The target is a LuxR C-terminal-related transcriptional regulator from Enterobacteriaceae, or possibly one domain of it: MKRVKTADIWISDIYLQRGLETLLETSFSAPARKRFVFFTIENYYDVKAQNYDLSTHRLVLLTQGDMYYFLSDFKMFRLHARCDLSTLQRSIKDIASDVEKVRKRPEKIVLTARDKVFLDQFSAGKSVQEIALLNKIHYKTVYQNRQKLITKLGCTNLVNFFRTLKSDVFKTWVVSA

The starting design is a 72-residue minibinder: DILKSEIKFMFRYDGGRYFFVLDAKSEERRKRIVKVLEEKGISYKEFEEDGKYGIFVFNVKIEELEEILEEA

Folding the sequences together gives this model.
Amino acid sequence: MKRVKTADIWISDIYLQRGLETLLETSFSAPARKRFVFFTIENYYDVKAQNYDLSTHRLVLLTQGDMYYFLSDFKMFRLHARCDLSTLQRSIKDIASDVEKVRKRPEKIVLTARDKVFLDQFSAGKSVQEIALLNKIHYKTVYQNRQKLITKLGCTNLVNFFRTLKSDVFKTWVVSA
Amino acid sequence: DILKSEIKFMFRYDGGRYFFVLDAKSEERRKRIVKVLEEKGISYKEFEEDGKYGIFVFNVKIEELEEILEEA
Repeated sequence: MKRVKTADIWISDIYLQRGLETLLETSFSAPARKRFVFFTIENYYDVKAQNYDLSTHRLVLLTQGDMYYFLSDFKMFRLHARCDLSTLQRSIKDIASDVEKVRKRPEKIVLTARDKVFLDQFSAGKSVQEIALLNKIHYKTVYQNRQKLITKLGCTNLVNFFRTLKSDVFKTWVVSA
Repeated sequence: DILKSEIKFMFRYDGGRYFFVLDAKSEERRKRIVKVLEEKGISYKEFEEDGKYGIFVFNVKIEELEEILEEA
């Protein structure tokens, strides 16, 4: 694999991949001292396995709105795939100039045994009433725990929470959390 | 909508103009689109990968692209 010009690209959608490559080639000068790694979420663990040197590389998740704040294996930046050119240019500049020595590692999320039970049941599509019956608790407690999990995973709302639970990256992550 | 199915990626420049990546669905369709792009003096670049007939279209308004796709 040759990555000599602008960036390493880990994007499964060929149109997004080629579009981003073309935008970087036609609309940007090459970053002077940092190499960019652009990836979409389905490639998260492949990117992790590369063990990129963060002193020379900037890892950027291209997102469609889901931020995956629960992922903490390495420092990464987040950019909306559908932003405008001026936003992309500014973001690239800001990311390239970020001072890596002041970055704290993202805090790892610790899931309790109860957290994992609820997440498994929500992932299986069980209703709040079913979960309440299965766990012999009031449905109000199920709602409270769902909200706690939404917050703990860094999800923005209920729709985002369920979309996250269905993702392959979450299913892989939760096994080892 | 068939026209929207050909638009696979869009990125906004300043001034309401966009970069588009199109999937023309066939070589014949791609040739028709390119002909209209050339007639209107619009900057473009073709690509082909995995049997897909791709077109980059530079610096156009959404309405202009929609007209091009309808005309082609």

The binder lays a four-stranded sheet against a mostly helical site, which includes target residues I14, Y15, R18, G19, T22 and L23 and a neighbouring patch formed by C83, D84, L85 and L88. All structures and binding effects described here are computed predictions, not measurements. Substitutions always refer to the binder, and each variant is made from and compared with the best design so far, the baseline.

## Variant 1

R12→P in strand 1 and F19→L in strand 2 together give a predicted loss. In the baseline, R12 touches target D84 and forms a backbone hydrogen bond with L85, while F19 covers target G19, T22 and L23. The variant cannot be placed reliably, leaving its contacts unknown.

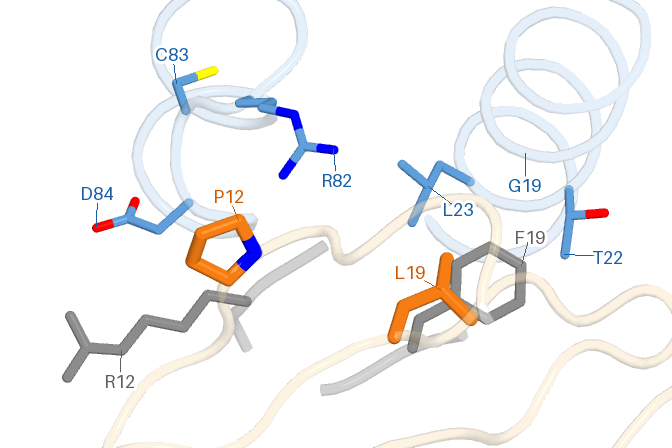
R12→P and F19→L near target G19, T22, L23 and D84, with old side chains gray, new ones orange and target residues blue. These views use one predicted model apiece and draw its polar contacts as dashes; only those that persist from model to model count as bonds in the text.

## Variant 2

With F19→L and, in strand 4, F56→V, the design comes out far ahead in the prediction. Leucine keeps target T22 and L23 but leaves G19; valine keeps T22 but leaves R18. Binder K52 also loses target Y15. Smaller side chains may let the sheet settle better against the helix, although neither substitution is tested alone. Both enter the baseline.

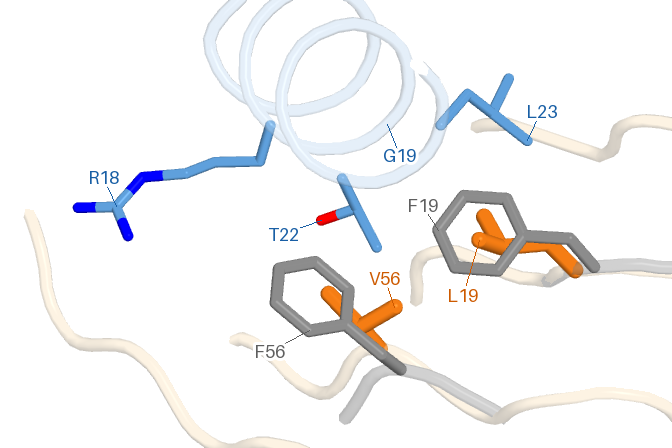
F19→L and F56→V beside target R18, G19, T22 and L23.

## Variant 3

K8→R in strand 1 and D50→Q in a loop leave the prediction essentially unchanged. Either long, basic side chain at position 8 rests on target Y15, and position 50 only grazes target I14 before and after. Neither substitution is kept.

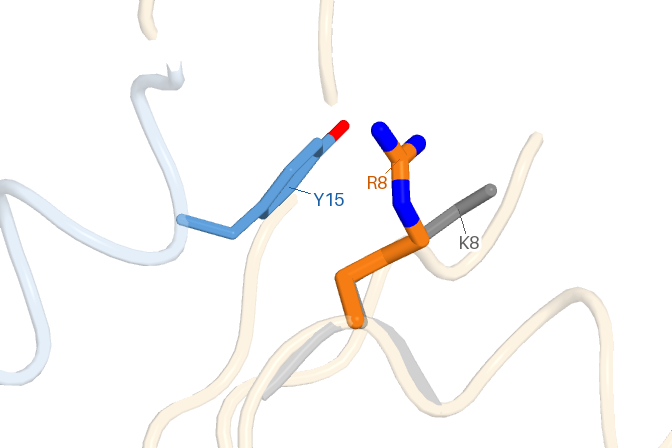
K8→R beside target Y15.

## Variant 4

R12→P alone makes the modelled interaction much weaker. Proline retains the contact with target D84 and the backbone hydrogen bond to L85, and adds R82 and C83, so the contacts do not explain the loss. Its constrained ring and missing amide hydrogen probably suit the strand poorly.

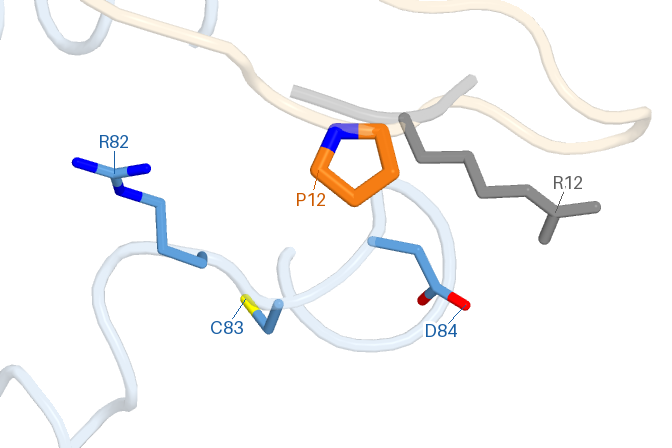
R12→P beside target R82, C83 and D84.

## Variant 5

Y13→L, in strand 1, brings a predicted gain and is carried forward. Tyrosine touches target L23 and L85 in the baseline, whereas leucine touches only L85, and binder F58 loses target T22. A compact, wholly nonpolar side chain may simply fit better against target L85.

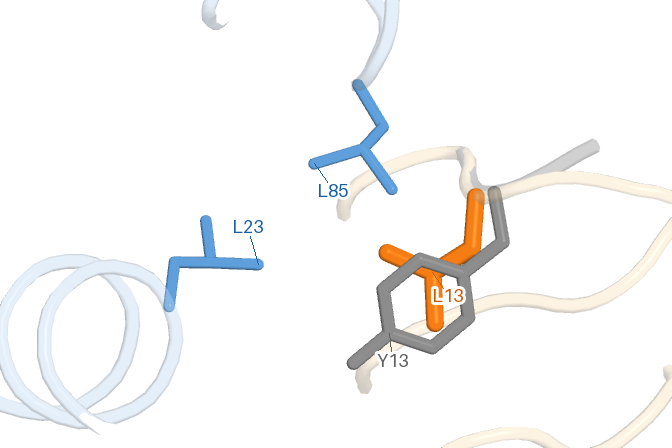
Y13→L beside target L23 and L85.

## Variant 6

F47→L, in strand 3, comes out far behind in the prediction. Phenylalanine spans target I14, Y15 and R18, but leucine no longer reaches I14, suggesting that this surface needs the breadth of the ring. The salt bridge from binder R12 to target D84 also disappears.

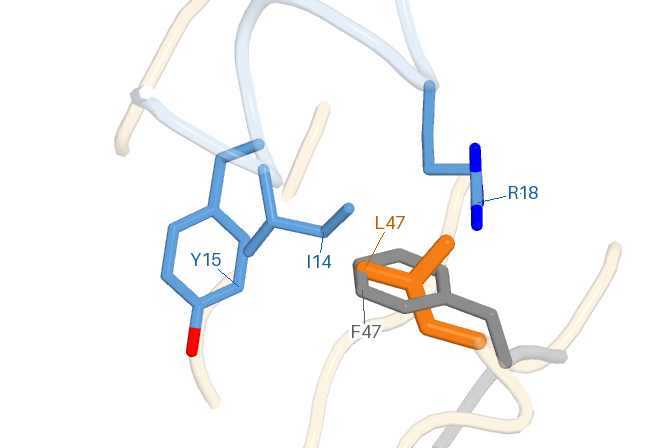
F47→L beside target I14, Y15 and R18.

## Variant 7

The loop substitution D50→N makes no appreciable difference to the prediction and is not kept. Neither residue holds a steady contact with the target. Binder R12 again loses its salt bridge to target D84, which suggests that this bridge matters little and does not account for variant 6.

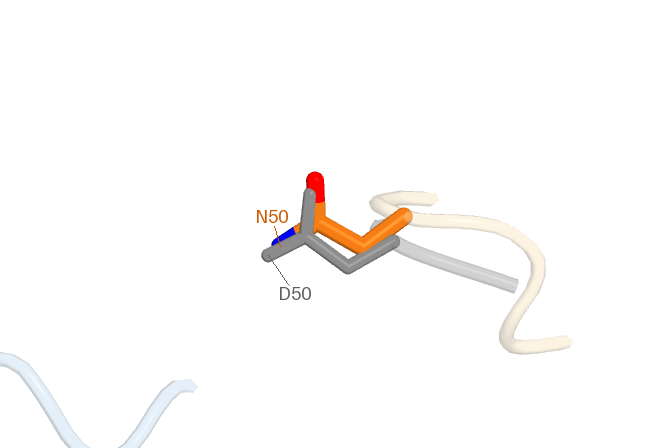
D50→N, with no target residue close enough to draw.

## Variant 8

Combining R12→P with K40→R in helix 2 weakens the modelled interaction. Proline touches target C83 and D84 and keeps the backbone bond to L85, but cannot form arginine's salt bridge. Position 40 has no stable target contact in either form. Given variant 4, strain from proline in the strand is the likelier cause.

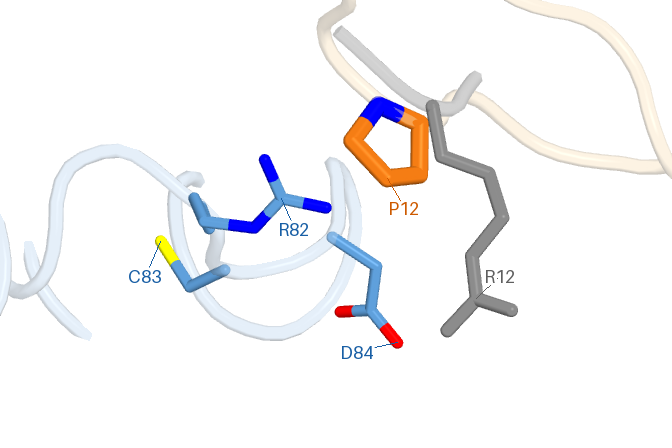
R12→P near target R82, C83 and D84.

## Variant 9

D23→L, in strand 2, produces a large predicted loss. The aspartate both rests against target Y15 and hydrogen-bonds to it, whereas the variant has no dependable bound arrangement. Leucine is similar in size but its side chain cannot accept a hydrogen bond, so that polar interaction appears important.

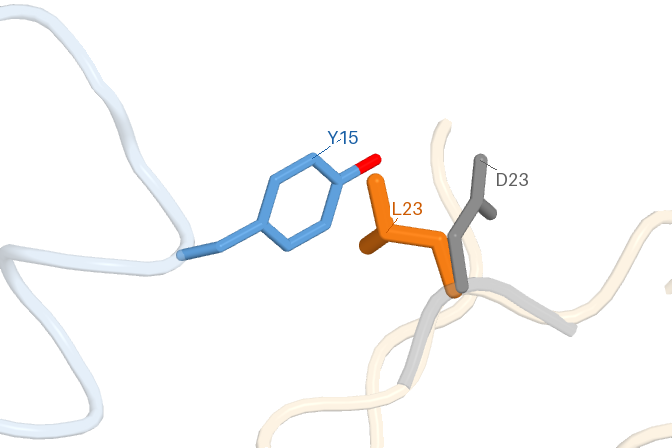
D23→L beside target Y15, with the variant laid onto the baseline's pose.

## Variant 10

With R12→M and D23→P, the modelled interaction gets much weaker. Methionine keeps the contact with target D84 and the backbone bond to L85, without the salt bridge. Proline touches target Y15 but loses the hydrogen bond. Binder F11 also leaves target C83, D84 and L85, while binder K52 gains target I14. The missing bond to Y15 fits variant 9, though either substitution could contribute.

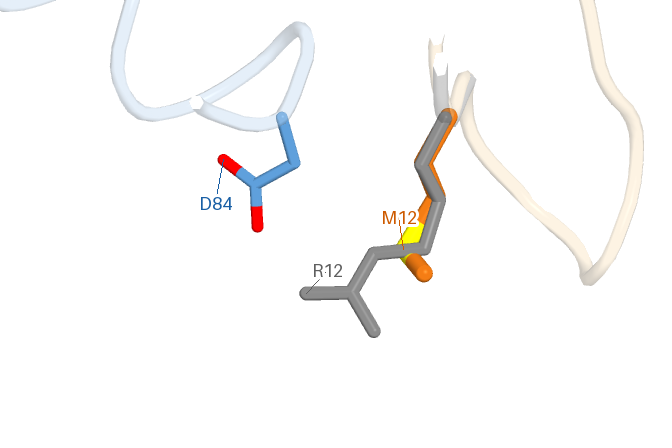
R12→M beside target D84.

## Variant 11

F11→V in strand 1, together with D23→L, falls far behind in the prediction. Baseline F11 sits among target L23, C83, D84, L85 and L88, a space valine is probably too short to fill. No reliable complex emerges, however, and D23→L is already damaging alone, so valine's effect remains uncertain.

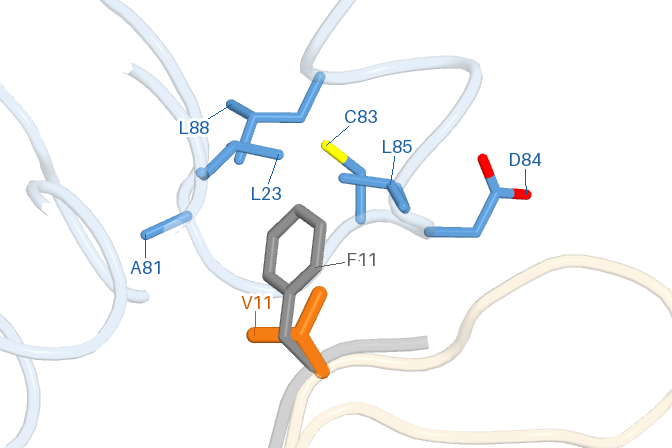
F11→V among target L23, A81, C83, D84, L85 and L88.

## Variant 12

F11→W and L13→E lead to a large predicted loss. Tryptophan keeps target L85 and L88, trades L23, C83 and D84 for L16, G19 and L20, and hydrogen-bonds to the A81 backbone. Glutamate still touches target L85. Binder L19 loses target T22 and L23, while binder F58 gains T22. The larger ring may displace the sheet, the charge may be unwelcome beside a leucine, or both.

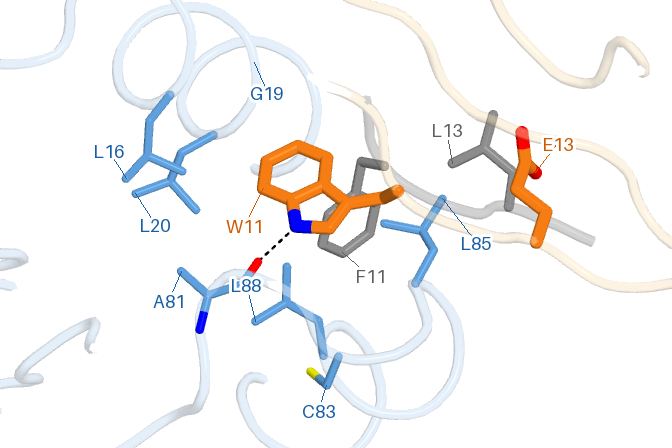
F11→W and L13→E near target L16, G19, L20, A81, L85 and L88.

## Variant 13

G15→N in a loop and V60→I in strand 4 strengthen the modelled interaction, and both join the baseline. Neither position steadily touches the target before or after, so contacts offer no explanation. Asparagine might restrain the loop, or isoleucine improve the binder's internal packing.

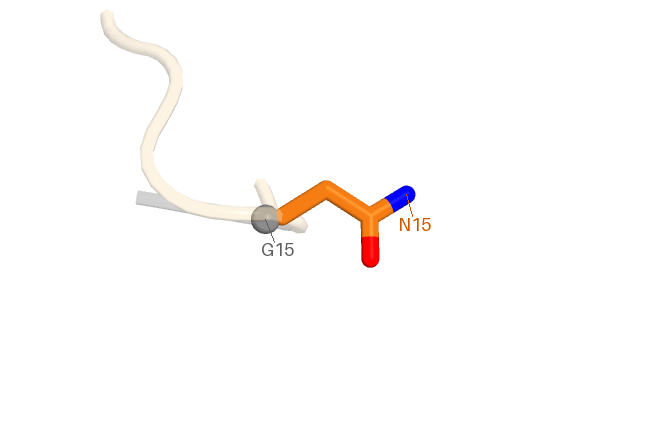
G15→N, with no target residue near enough to show.

## Variant 14

L13→I with D23→V comes out far behind in the prediction. Isoleucine preserves the contact with target L85, and valine touches target Y15 without aspartate's hydrogen bond. Binder F47 loses target I14 and Y15, and binder K52 loses Y15 too. This loosening around Y15 points toward position 23, without clearing isoleucine.

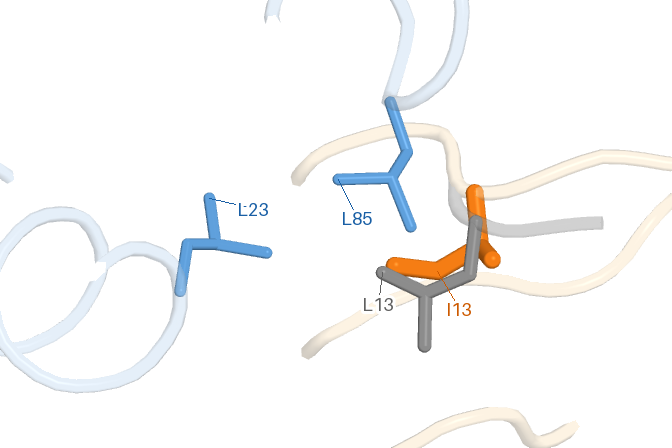
L13→I beside target L23 and L85.

## Variant 15

L19→H and F47→Q weaken the modelled interaction sharply. In the baseline, L19 lies on target T22 and L23, and F47 on target I14, Y15 and R18. Polar replacements plausibly suit these packing roles badly, but the variant's placement is too uncertain to show how.

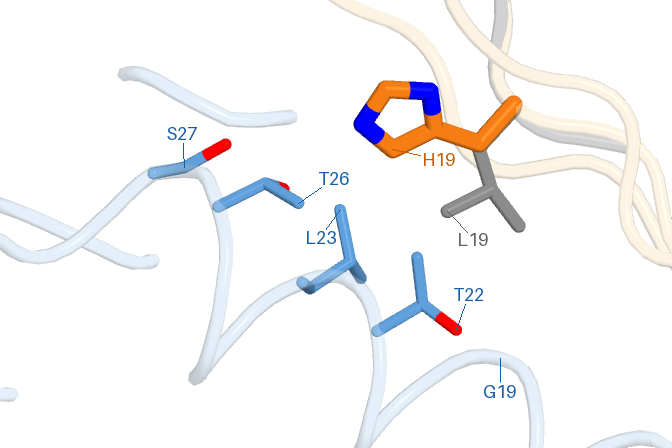
L19→H near target G19, T22, L23 and T26, with the variant laid onto the baseline's pose.

## Variant 16

For L19→F with F47→Y, the predicted loss is large, and no trustworthy pose results. The restored ring may crowd target T22 and L23, or the added hydroxyl may fit poorly near target I14, Y15 and R18. The two effects cannot be separated.

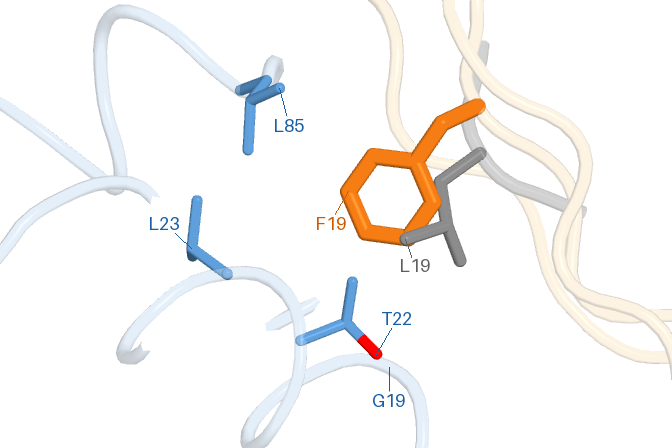
L19→F near target G19, T22, L23 and L85.

## Variant 17

L13→K and L19→A put the design far behind in the prediction. The baseline leucines cover target L85, T22 and L23; the new contacts cannot be assigned with confidence. Adding a charge and shortening a side chain probably undermine this largely hydrophobic patch.

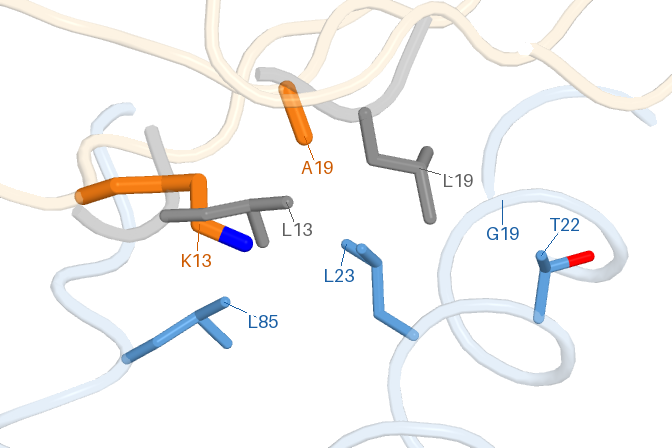
L13→K and L19→A near target G19, T22, L23 and L85.

## Variant 18

D23→R and, in strand 3, E49→R yield a predicted loss. Binder R23 touches target Y15 without the hydrogen bond. Binder R49 stays on target I14 but exchanges the salt bridge with R18 for a hydrogen bond to the S12 backbone. Elsewhere, binder Y53 gains a backbone hydrogen bond to target Y15, binder V56 reaches target R18, and binder F9 leaves target G19. The additions apparently fail to replace what the acidic side chains provide.

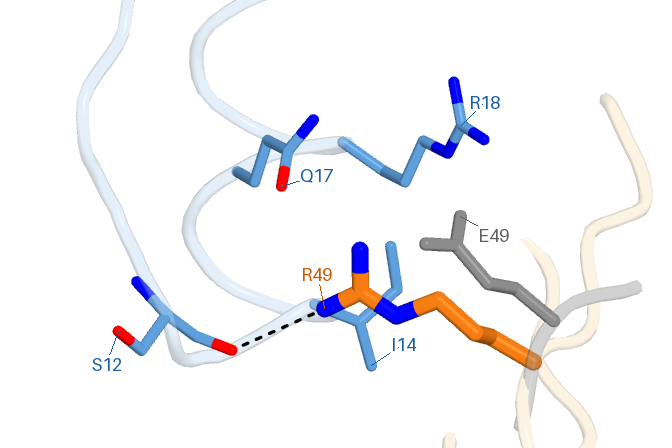
E49→R beside target S12, I14, Q17 and R18.

## The final design

The best design is variant 13, which carries Y13→L, G15→N, F19→L, F56→V and V60→I: DILKSEIKFMFRLDNGRYLFVLDAKSEERRKRIVKVLEEKGISYKEFEEDGKYGIVVFNIKIEELEEILEEA

It comes out far ahead of the starting design in the prediction, and its interface is modelled with confidence.

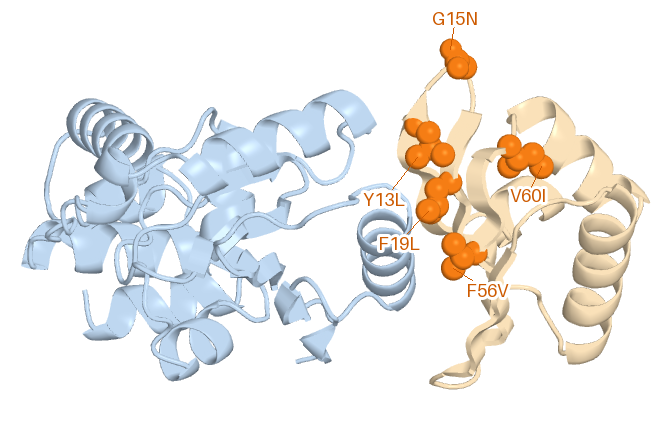
The final complex, with the target pale blue, the binder pale orange and side chains that differ from the start as orange spheres.

## What the predictions favour

Around target I14, Y15 and R18, the predictions favour aromatic packing alongside acidic partners. Phenylalanine at binder position 47 and a hydrogen-bonding aspartate at 23 have the clearest support, since replacing either alone with leucine causes a large predicted loss. Binder E49 and K45 form salt bridges with target R18 and E25 respectively, although neither is tested alone.

Around target T22, L23, L85 and L88, they favour well-fitted hydrophobic side chains over sheer bulk: phenylalanine at binder position 11, leucine at 13 and 19, and valine at 56. Only the leucine at 13 is supported by a single substitution. Positions 8 and 50 tolerate conservative changes, and binder N15 and I60 help as a pair without steady target contact.

The predictions argue against proline at binder position 12, shrinking F47, and giving up the hydrogen bond to target Y15. On the weaker evidence of paired substitutions, they also disfavour resizing F11 and placing charged or polar side chains at 13, 19 or 47.